# Interface mutations in a minibinder against a nucleotidyltransferase domain

The target is a nucleotidyltransferase domain-containing protein from Pseudomonadota, and the sequence used here may represent a single domain of it.

Target sequence: MDTGLSPQVVEKILTEFRKFPQLETAILYGSRALGTYKAGSDIDLSFLGKDLNQELVWKVSEALDDTLLPYVFDLSLLETIDNPDLKDHITRVGVVFYQREQHGCQPLTTRHEDS

Starting sequence of the 94-residue minibinder: GRTFREAFQRALQDPDFKEVAREYAEVIEAPTPEEFNHIRFRLYRLFRRFKDELGLPDSEYERLERLARSNKPEDRAALLPIYEELREAVRAAQ

The predicted pose of the binder on its target:
């Protein structure tokens, strides 16, 4: 999958995500998931996690801001999105950007859809 | 004082600064005013975080903050040459 993000940028982002055990899945959507991005396009991410709340998403946003990478991050909790067109967009074109490994003996087939 | 070019050359010896600055040089080569506006305050924060590595006087950081917070087009334009110096210093160090 071509997101327009270098492996070094991706690893910096993933390093921050790993600090938050409540963050289970991050789904990339928007132009970078569609392959229509420009160099300065936002990084649009929607998060999943049974113990994840808006306060934790805000802390993740602060951690990403502290990397000082030259990207604007648009972060949301998927479950709190009220706009049905946006939620449908994320479902149809979203790709798994990050998947936390928890009980690694169970969901082998779903992890192969990660990029 | 030290010029921005000299400050960037010095700060690029720090691996954390080098890694982040390289992304600026690779991602945003010729920004439109809109693209630069999105990153201008973040660029100021980058310079502030690495103040010790850059070694610029306090008055320069006060000026950079004023320029980064301003909505005036001429103040935004004043930051572009500084960004270009960073890009060139990064490319020279690769």
């Amino acid at each position: 999958m071509d997101t327009g993000l270098s492996p070094q940028v991706v690893e910096k982002i993933l390093t921050e995500f790993r600090k938050f055990p409540q963050l289970e899945t991050a789904i990339l959507y928007g132009s970078r998931a569609l392959g229509t991005y420009k160099a300065g396009s936002d990084i649009d991410l929607s998060f999943l996690g049974k113990d994840l709340n808006q306060e934790l998403v805000w802390k993740v946003s602060e951690a990403l801001d502290d990397t000082l990478l030259p990207y604007v991050f648009d972060l949301s909790l998927l479950e709190t999105i009220d706009n049905p067109d946006l939620k449908d967009h994320i479902t149809r074109v979203g790709v798994v950007f990050y998947q936390r490994e928890q009980h690694g003996c169970q969901p082998l087939t779903t992890r192969h859809e990660d990029s | 004082g030290r010029t921005f070019r000299e400050a960037f050359q010095r700060a690029l010896q720090d691996p954390d600064f080098k890694e982040v600055a390289r992304e600026y040089a690779e991602v945003i080569e010729a920004p439109t005013p809109e693209e630069f506006n999105h990153i201008r305050f973040r660029l100021y924060r980058l310079f502030r975080r690495f103040k010790d590595e850059l070694g610029l006087p306090d008055s320069e950081y006060e000026r950079l903050e004023r320029l980064a917070r301003s909505n005036k087009p001429e103040d935004r334009a004043a930051l572009l040459p500084i960004y270009e110096e960073l890009r060139e210093a990064v490319r020279a160090a690769q």

The target site includes the loop L68, L69, P70 and Y71, between the acidic helix residues D65 and D66 and the strand residue V72. It also takes in S6, the helix residues Q8, V9 and K12, and a loop bearing A39 and G40.

All structures and changes in binding described here are computed predictions, not measurements. Each variant is made from, and compared with, the template, meaning the best design up to that point. Mutations always refer to the binder.

## Contacts with target G40, K12 and L68

Provided P31I is present, the binder's hold on the target is predicted to tighten greatly. The starting design cannot be placed on the target with confidence, whereas the variant can, with its loop residue I31 just grazing target G40. So slight a contact hardly explains the gain, although removing proline may free the loop to adopt a more suitable shape. This variant becomes the template.

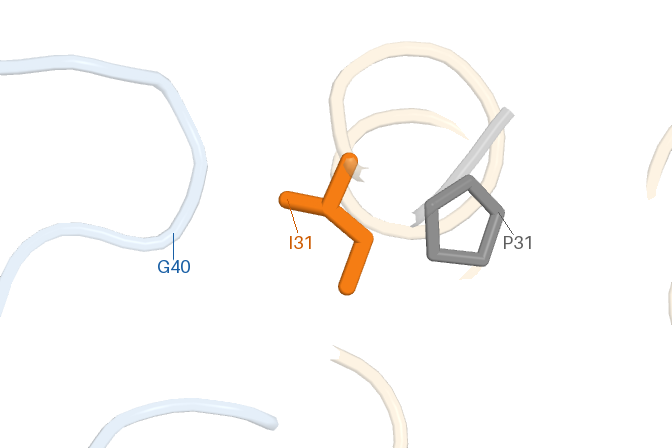
P31I beside target G40, with the old side chain in gray, the new one in orange and target residues in blue. Only one of the repeated predictions is pictured each time, with dashes for its possible hydrogen bonds; the description keeps to bonds found in a majority of the models.

It would seem that V20D and R49N together leave predicted affinity higher. In binder helix 2, V20 only brushes target K12, T67 and L68, while D20 forms a salt bridge with K12. In helix 3, R49 hydrogen-bonds to the backbone of target D66 and rests against L68, while N49 merely skims L68. Elsewhere, binder E19 loses its packing and salt bridge with target K12, and binder I31 settles against target G40. The new charge pair may drive the gain, but the two mutations are not separated here. Both are carried forward.

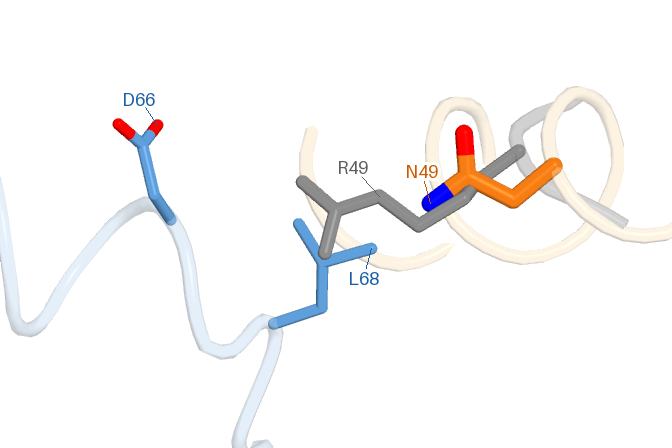
R49N with target D66 and L68.

## The binder helices along target D65 to V72

H38S, when compared with the template, produces much looser predicted binding. H38 in binder helix 3 lies against target V72, which the short serine scarcely reaches. The salt bridge between binder R42 and target D65 also disappears, suggesting that the histidine helps support the neighboring contacts. H38 is retained.

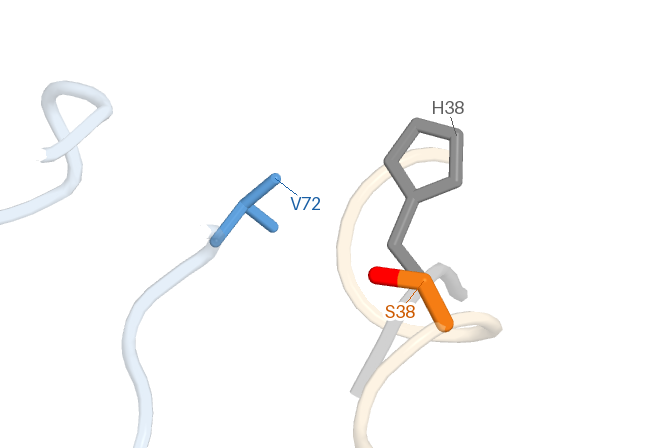
H38S with target V72.

Predicted affinity following V27I, with the template as reference, decreases sharply. V27 in binder helix 2 sits against the rings of target P70 and Y71, and with isoleucine no reliable binding mode is found. The mutation preserves hydrophobicity and adds just one carbon, so the space here may be tight. The template keeps valine.

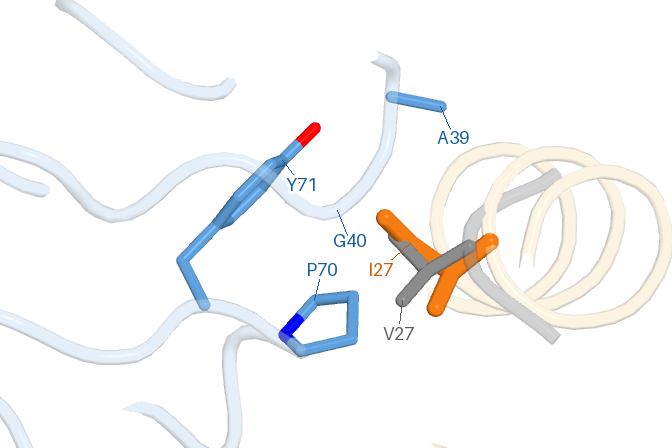
V27I with target A39, G40, P70 and Y71.

The effect of R45N is to lower computed affinity greatly, and it is discarded. Binder R45 pairs with the carboxylate of target D66 and leans on L68, whereas the variant has no dependable placement. Asparagine probably lacks both the charge and the reach to serve an acidic residue and a hydrophobic one together.

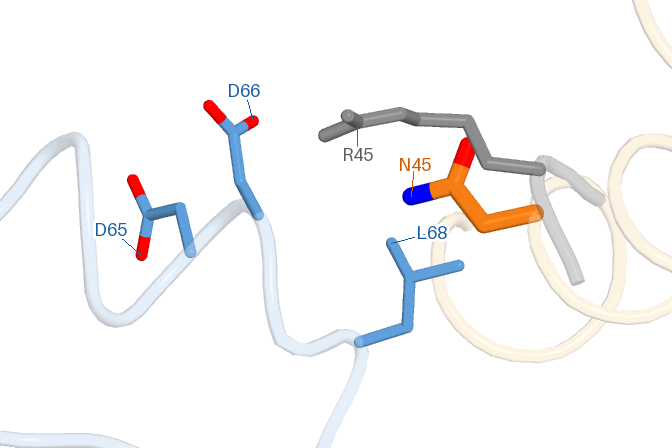
R45N overlaid on the template's pose, with target D65, D66 and L68.

Y24D with I39V yields a binder that is expected to grip the target far less firmly than the template does. Binder Y24 hydrogen-bonds to the backbone of target L68 and covers L68 and P70, while binder I39 also contacts P70. The variant's position on the target is uncertain. Both mutations remove nonpolar surface facing the proline, so either could contribute, and neither is kept.

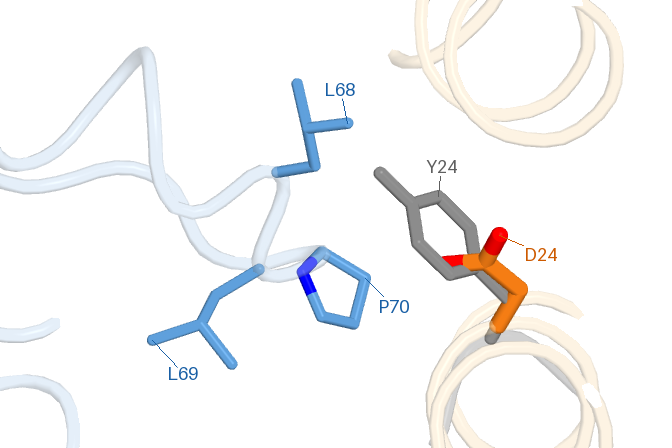
Y24D overlaid on the template's pose, with target L68, L69 and P70.

With E19S and R42T present, the binder's modelled hold loosens drastically. Binder E19 has only a marginal contact with target Q8. Binder R42, however, forms a salt bridge with target D65, lies along L68 and hydrogen-bonds to the backbone of L69 and Y71. No convincing complex emerges for the variant. Loss of the arginine is a plausible cause, although E19S may share responsibility, and the template is unchanged.

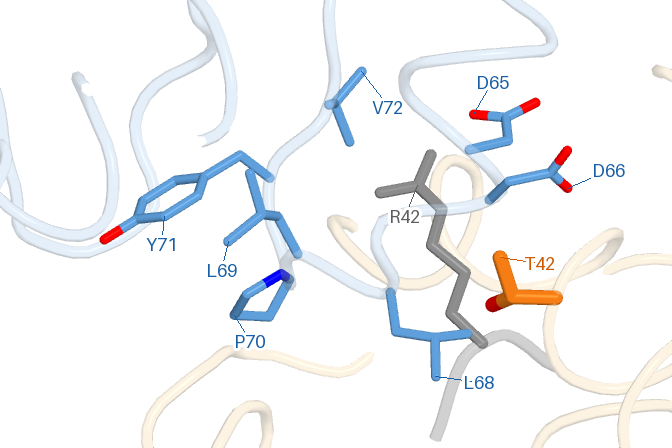
R42T with target D65, D66 and L68 through V72.

V27F and N49R together appear to leave predicted affinity much lower. Binder F27 keeps the valine's contacts with target P70 and Y71 and extends to G40, while binder R49 regains its packing against target L68 and its hydrogen bond to the D66 backbone. However, binder E23, A30 and I31 lose their packing against target P70, A39 and G40, respectively. The bulky ring may wedge helix 2 away, though its effect is not isolated. Neither mutation is adopted.

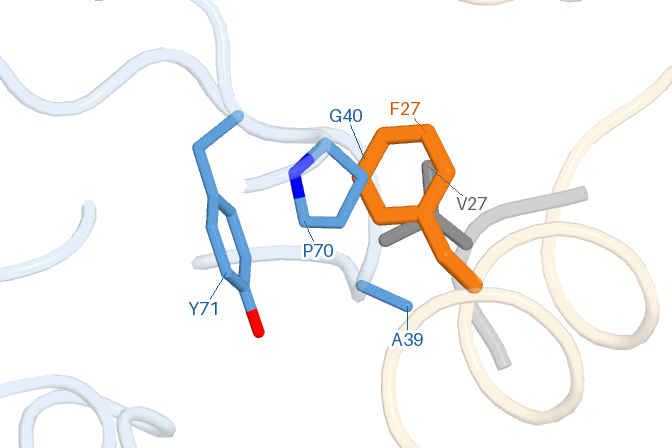
V27F with target A39, G40, P70 and Y71.

R42I, compared with the template, produces far weaker computed binding and is set aside. The binder no longer takes up a well-defined position. Isoleucine could offer nonpolar surface to target L68, but its side chain can neither pair with D65 nor donate hydrogen bonds to the backbone of L69 and Y71. This single mutation suggests that the arginine's polar contacts are central to the interface.

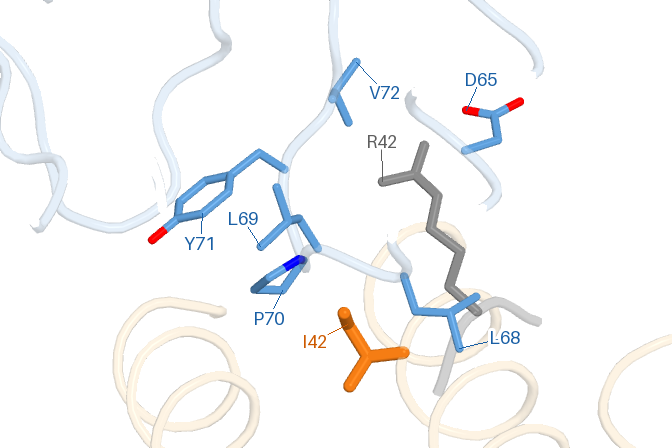
R42I overlaid on the template's pose, with target D65 and L68 through V72.

Predicted affinity following N49T is roughly maintained. Threonine, like asparagine, makes only glancing contact with target L68, consistent with a peripheral position that accepts either small polar side chain. The template keeps N49.

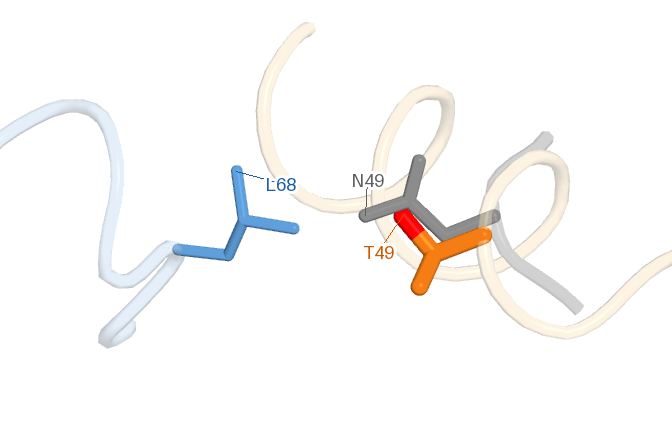
N49T with target L68.

## The target's L68 and A39 loops and their surroundings

What Y24F does to this binder is lower its predicted affinity steeply. Phenylalanine retains the ring that meets target L68 and P70, but lacks the hydroxyl that presumably supplies the hydrogen bond to the L68 backbone. The variant cannot be positioned reliably, which suggests that a ring alone is insufficient. The mutation is not kept.

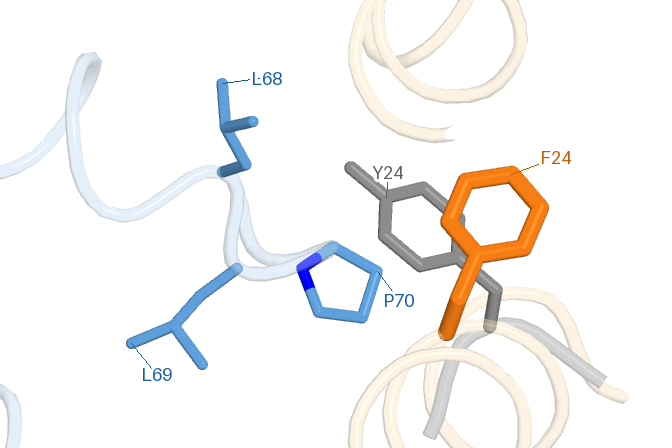
Y24F overlaid on the template's pose, with target L68, L69 and P70.

A30Q yields a binder modelled to grip much less firmly than the template. Binder A30 nestles against target A39, and glutamine preserves that contact while adding a hydrogen bond to the A39 backbone. These contacts do not explain the loss. Alanine stays.

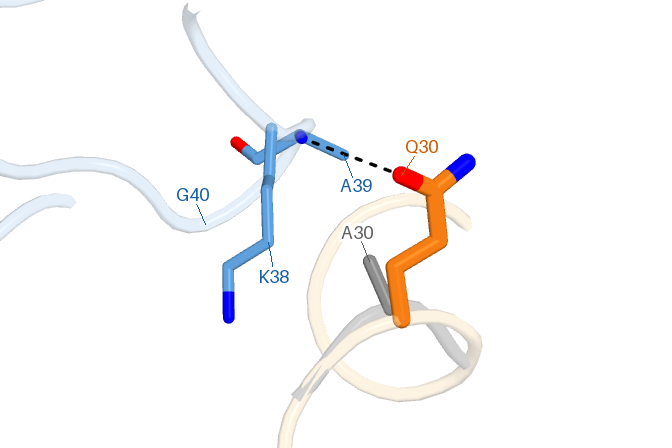
A30Q with target K38, A39 and G40.

Once H38M is present, the binder's hold is expected to loosen greatly. Methionine makes only faint contact with target V72, as serine did. Since a small polar residue and a long nonpolar one both fare poorly, the shape or polarity of the histidine ring may be what matters. The template is unchanged.

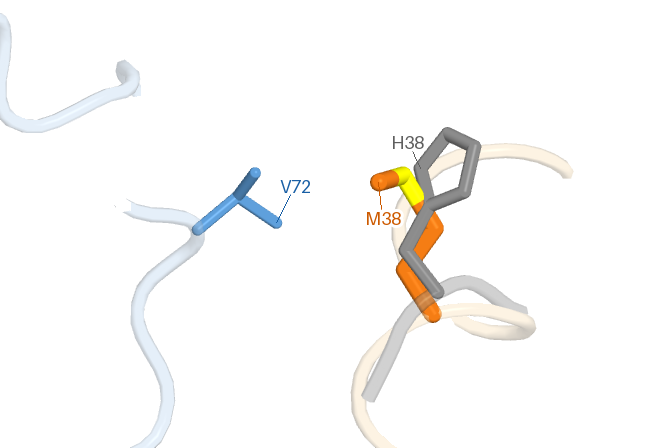
H38M with target V72.

It would seem that Y24E leaves computed affinity far lower, and it is dropped. No trustworthy arrangement of the complex is obtained. Glutamate removes the ring lying over target L68 and P70 and, when charged, cannot donate a hydrogen bond to the L68 backbone. Its charge is probably also unwelcome beside this nonpolar loop.

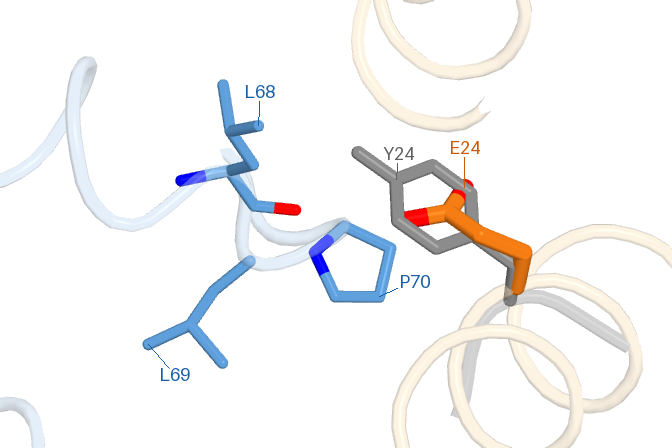
Y24E overlaid on the template's pose, with target L68, L69 and P70.

## The target's Q8 to K12 helix and D65 to Y71 segment

E19L, when compared with the template, produces much looser predicted binding. Binder E19 only brushes target Q8, yet leucine leaves the binding mode unresolved. That light contact does not account for the result, although a negative charge near target K12 could be useful. E19 is retained.

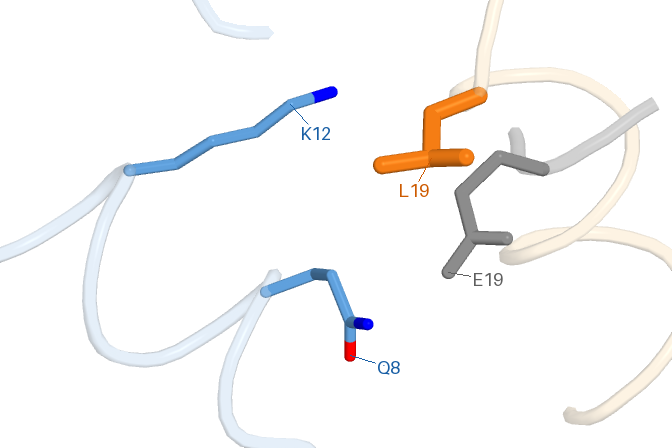
E19L with target Q8 and K12.

Modelled affinity following R45F decreases greatly relative to the template. Phenylalanine might replace the arginine's packing against target L68, but not its salt bridge with D66, and the variant finds no secure placement. Together with R45N, this points to a need for a long, positively charged side chain. R45 stays.

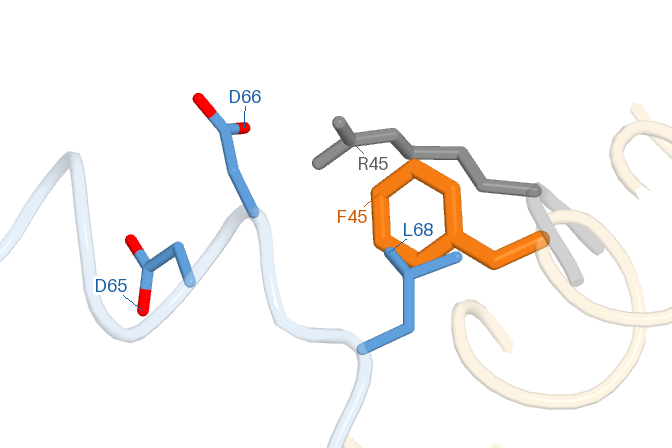
R45F overlaid on the template's pose, with target D65, D66 and L68.

The effect of Y24W is to raise predicted affinity. Tryptophan preserves the hydrogen bond to the backbone of target L68, presumably through its indole NH, and its packing shifts from target L68 and P70 to L69 and P70. Binder E23 gains packing against target Y71, as does binder N49 against target L68. An aromatic ring combined with a hydrogen-bond donor would explain why tyrosine and tryptophan suit this position, since phenylalanine, glutamate and aspartate each lack one or both. This variant becomes the template.

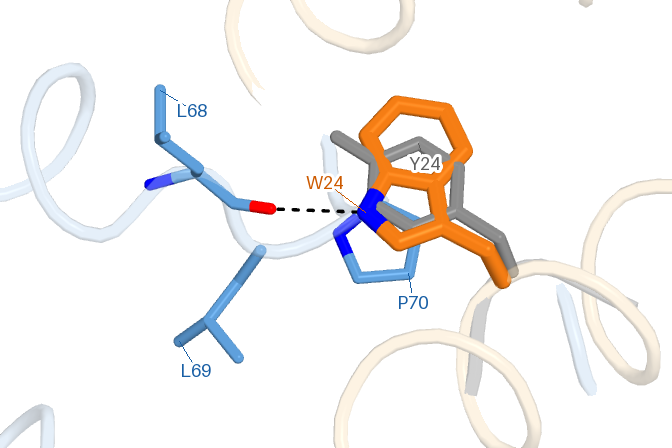
Y24W with target L68, L69 and P70.

D20I yields a binder that is predicted to grip about as firmly as the template. The salt bridge with target K12 gives way to hydrophobic contact with target L68 and L69. Binder E23 meanwhile gains a hydrogen bond to target S6 and loses its packing against Y71. These exchanges appear to balance, and D20 is kept.

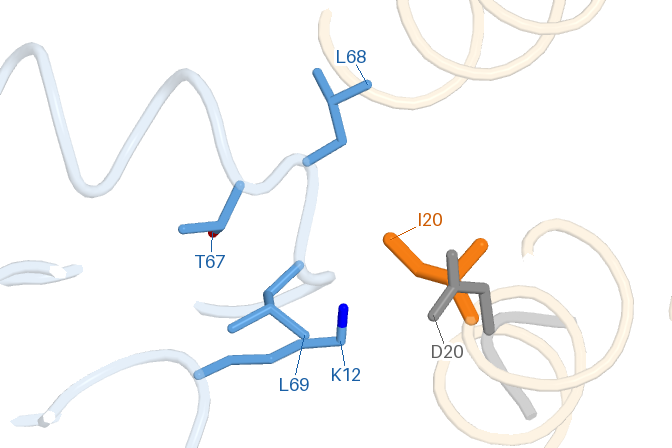
D20I with target K12, T67, L68 and L69.

Provided R42V and L46M are both present, the computed hold on the target loosens severely. Binder R42 and L46 both lie against target L68, and the variant has no clear binding orientation. Valine cannot reproduce the arginine's bonds to target D65 and the backbone of L69 and Y71. The result agrees with R42I, but the contribution of L46M is unknown. Neither is carried forward.

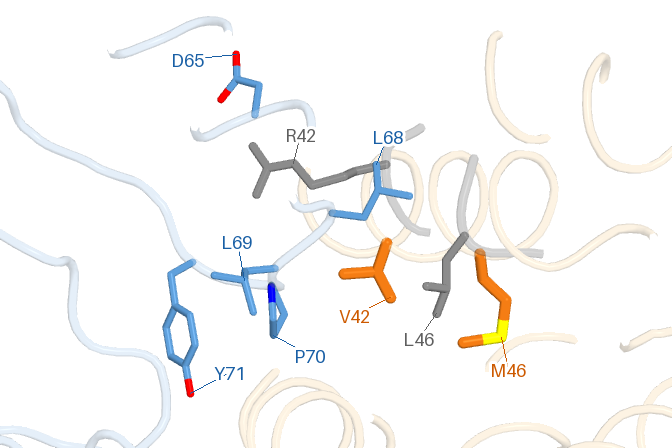
R42V and L46M overlaid on the template's pose, with target D65 and L68 through Y71.

## The whole interface

The best design overall carries P31I, V20D, R49N and Y24W. It has a confidently modelled interface and is predicted to bind far better than the starting design.

Final sequence: GRTFREAFQRALQDPDFKEDAREWAEVIEAITPEEFNHIRFRLYRLFRNFKDELGLPDSEYERLERLARSNKPEDRAALLPIYEELREAVRAAQ

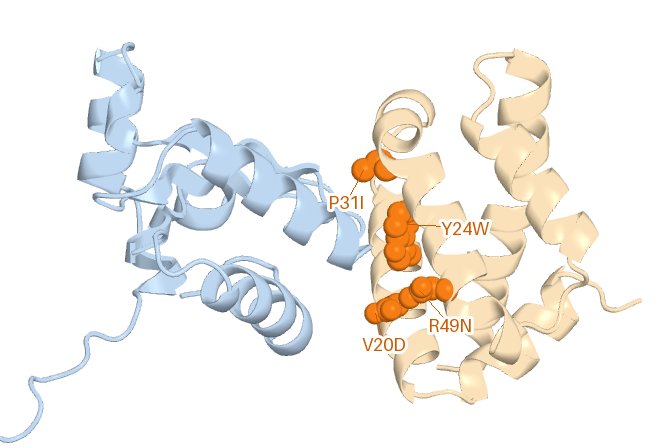
The final complex, with the target in pale blue, the binder in pale orange and side chains that differ from the start as orange spheres.

The predictions favor a binder that covers the target's L68 to Y71 loop with nonpolar surface while hydrogen-bonding to its backbone. On binder helix 2, this means an aromatic donor at position 24, preferably tryptophan, and a compact valine at 27, with E23 contacting target V9, P70 and Y71. On helix 3, it means arginines at 42 and 45, which pair with target D65 and D66, respectively, and both lie against L68. Binder I39 and L46 add hydrophobic contact with target P70 and L68, though neither is mutated alone.

Around this center, the predictions favor binder alanine at 30 and isoleucine over proline at 31, facing target A39 and G40. They also favor keeping binder E19, which rests against target Q8 in the final model, and H38, although it is not among that model's main contacts. Binder position 20 accepts either aspartate paired with target K12 or isoleucine against the loop leucines, and position 49 accepts asparagine or threonine.

The predictions argue against adding bulk at binder positions 27 or 30, removing the ring or the donor at 24, and exchanging the arginines at 42 and 45 for uncharged residues.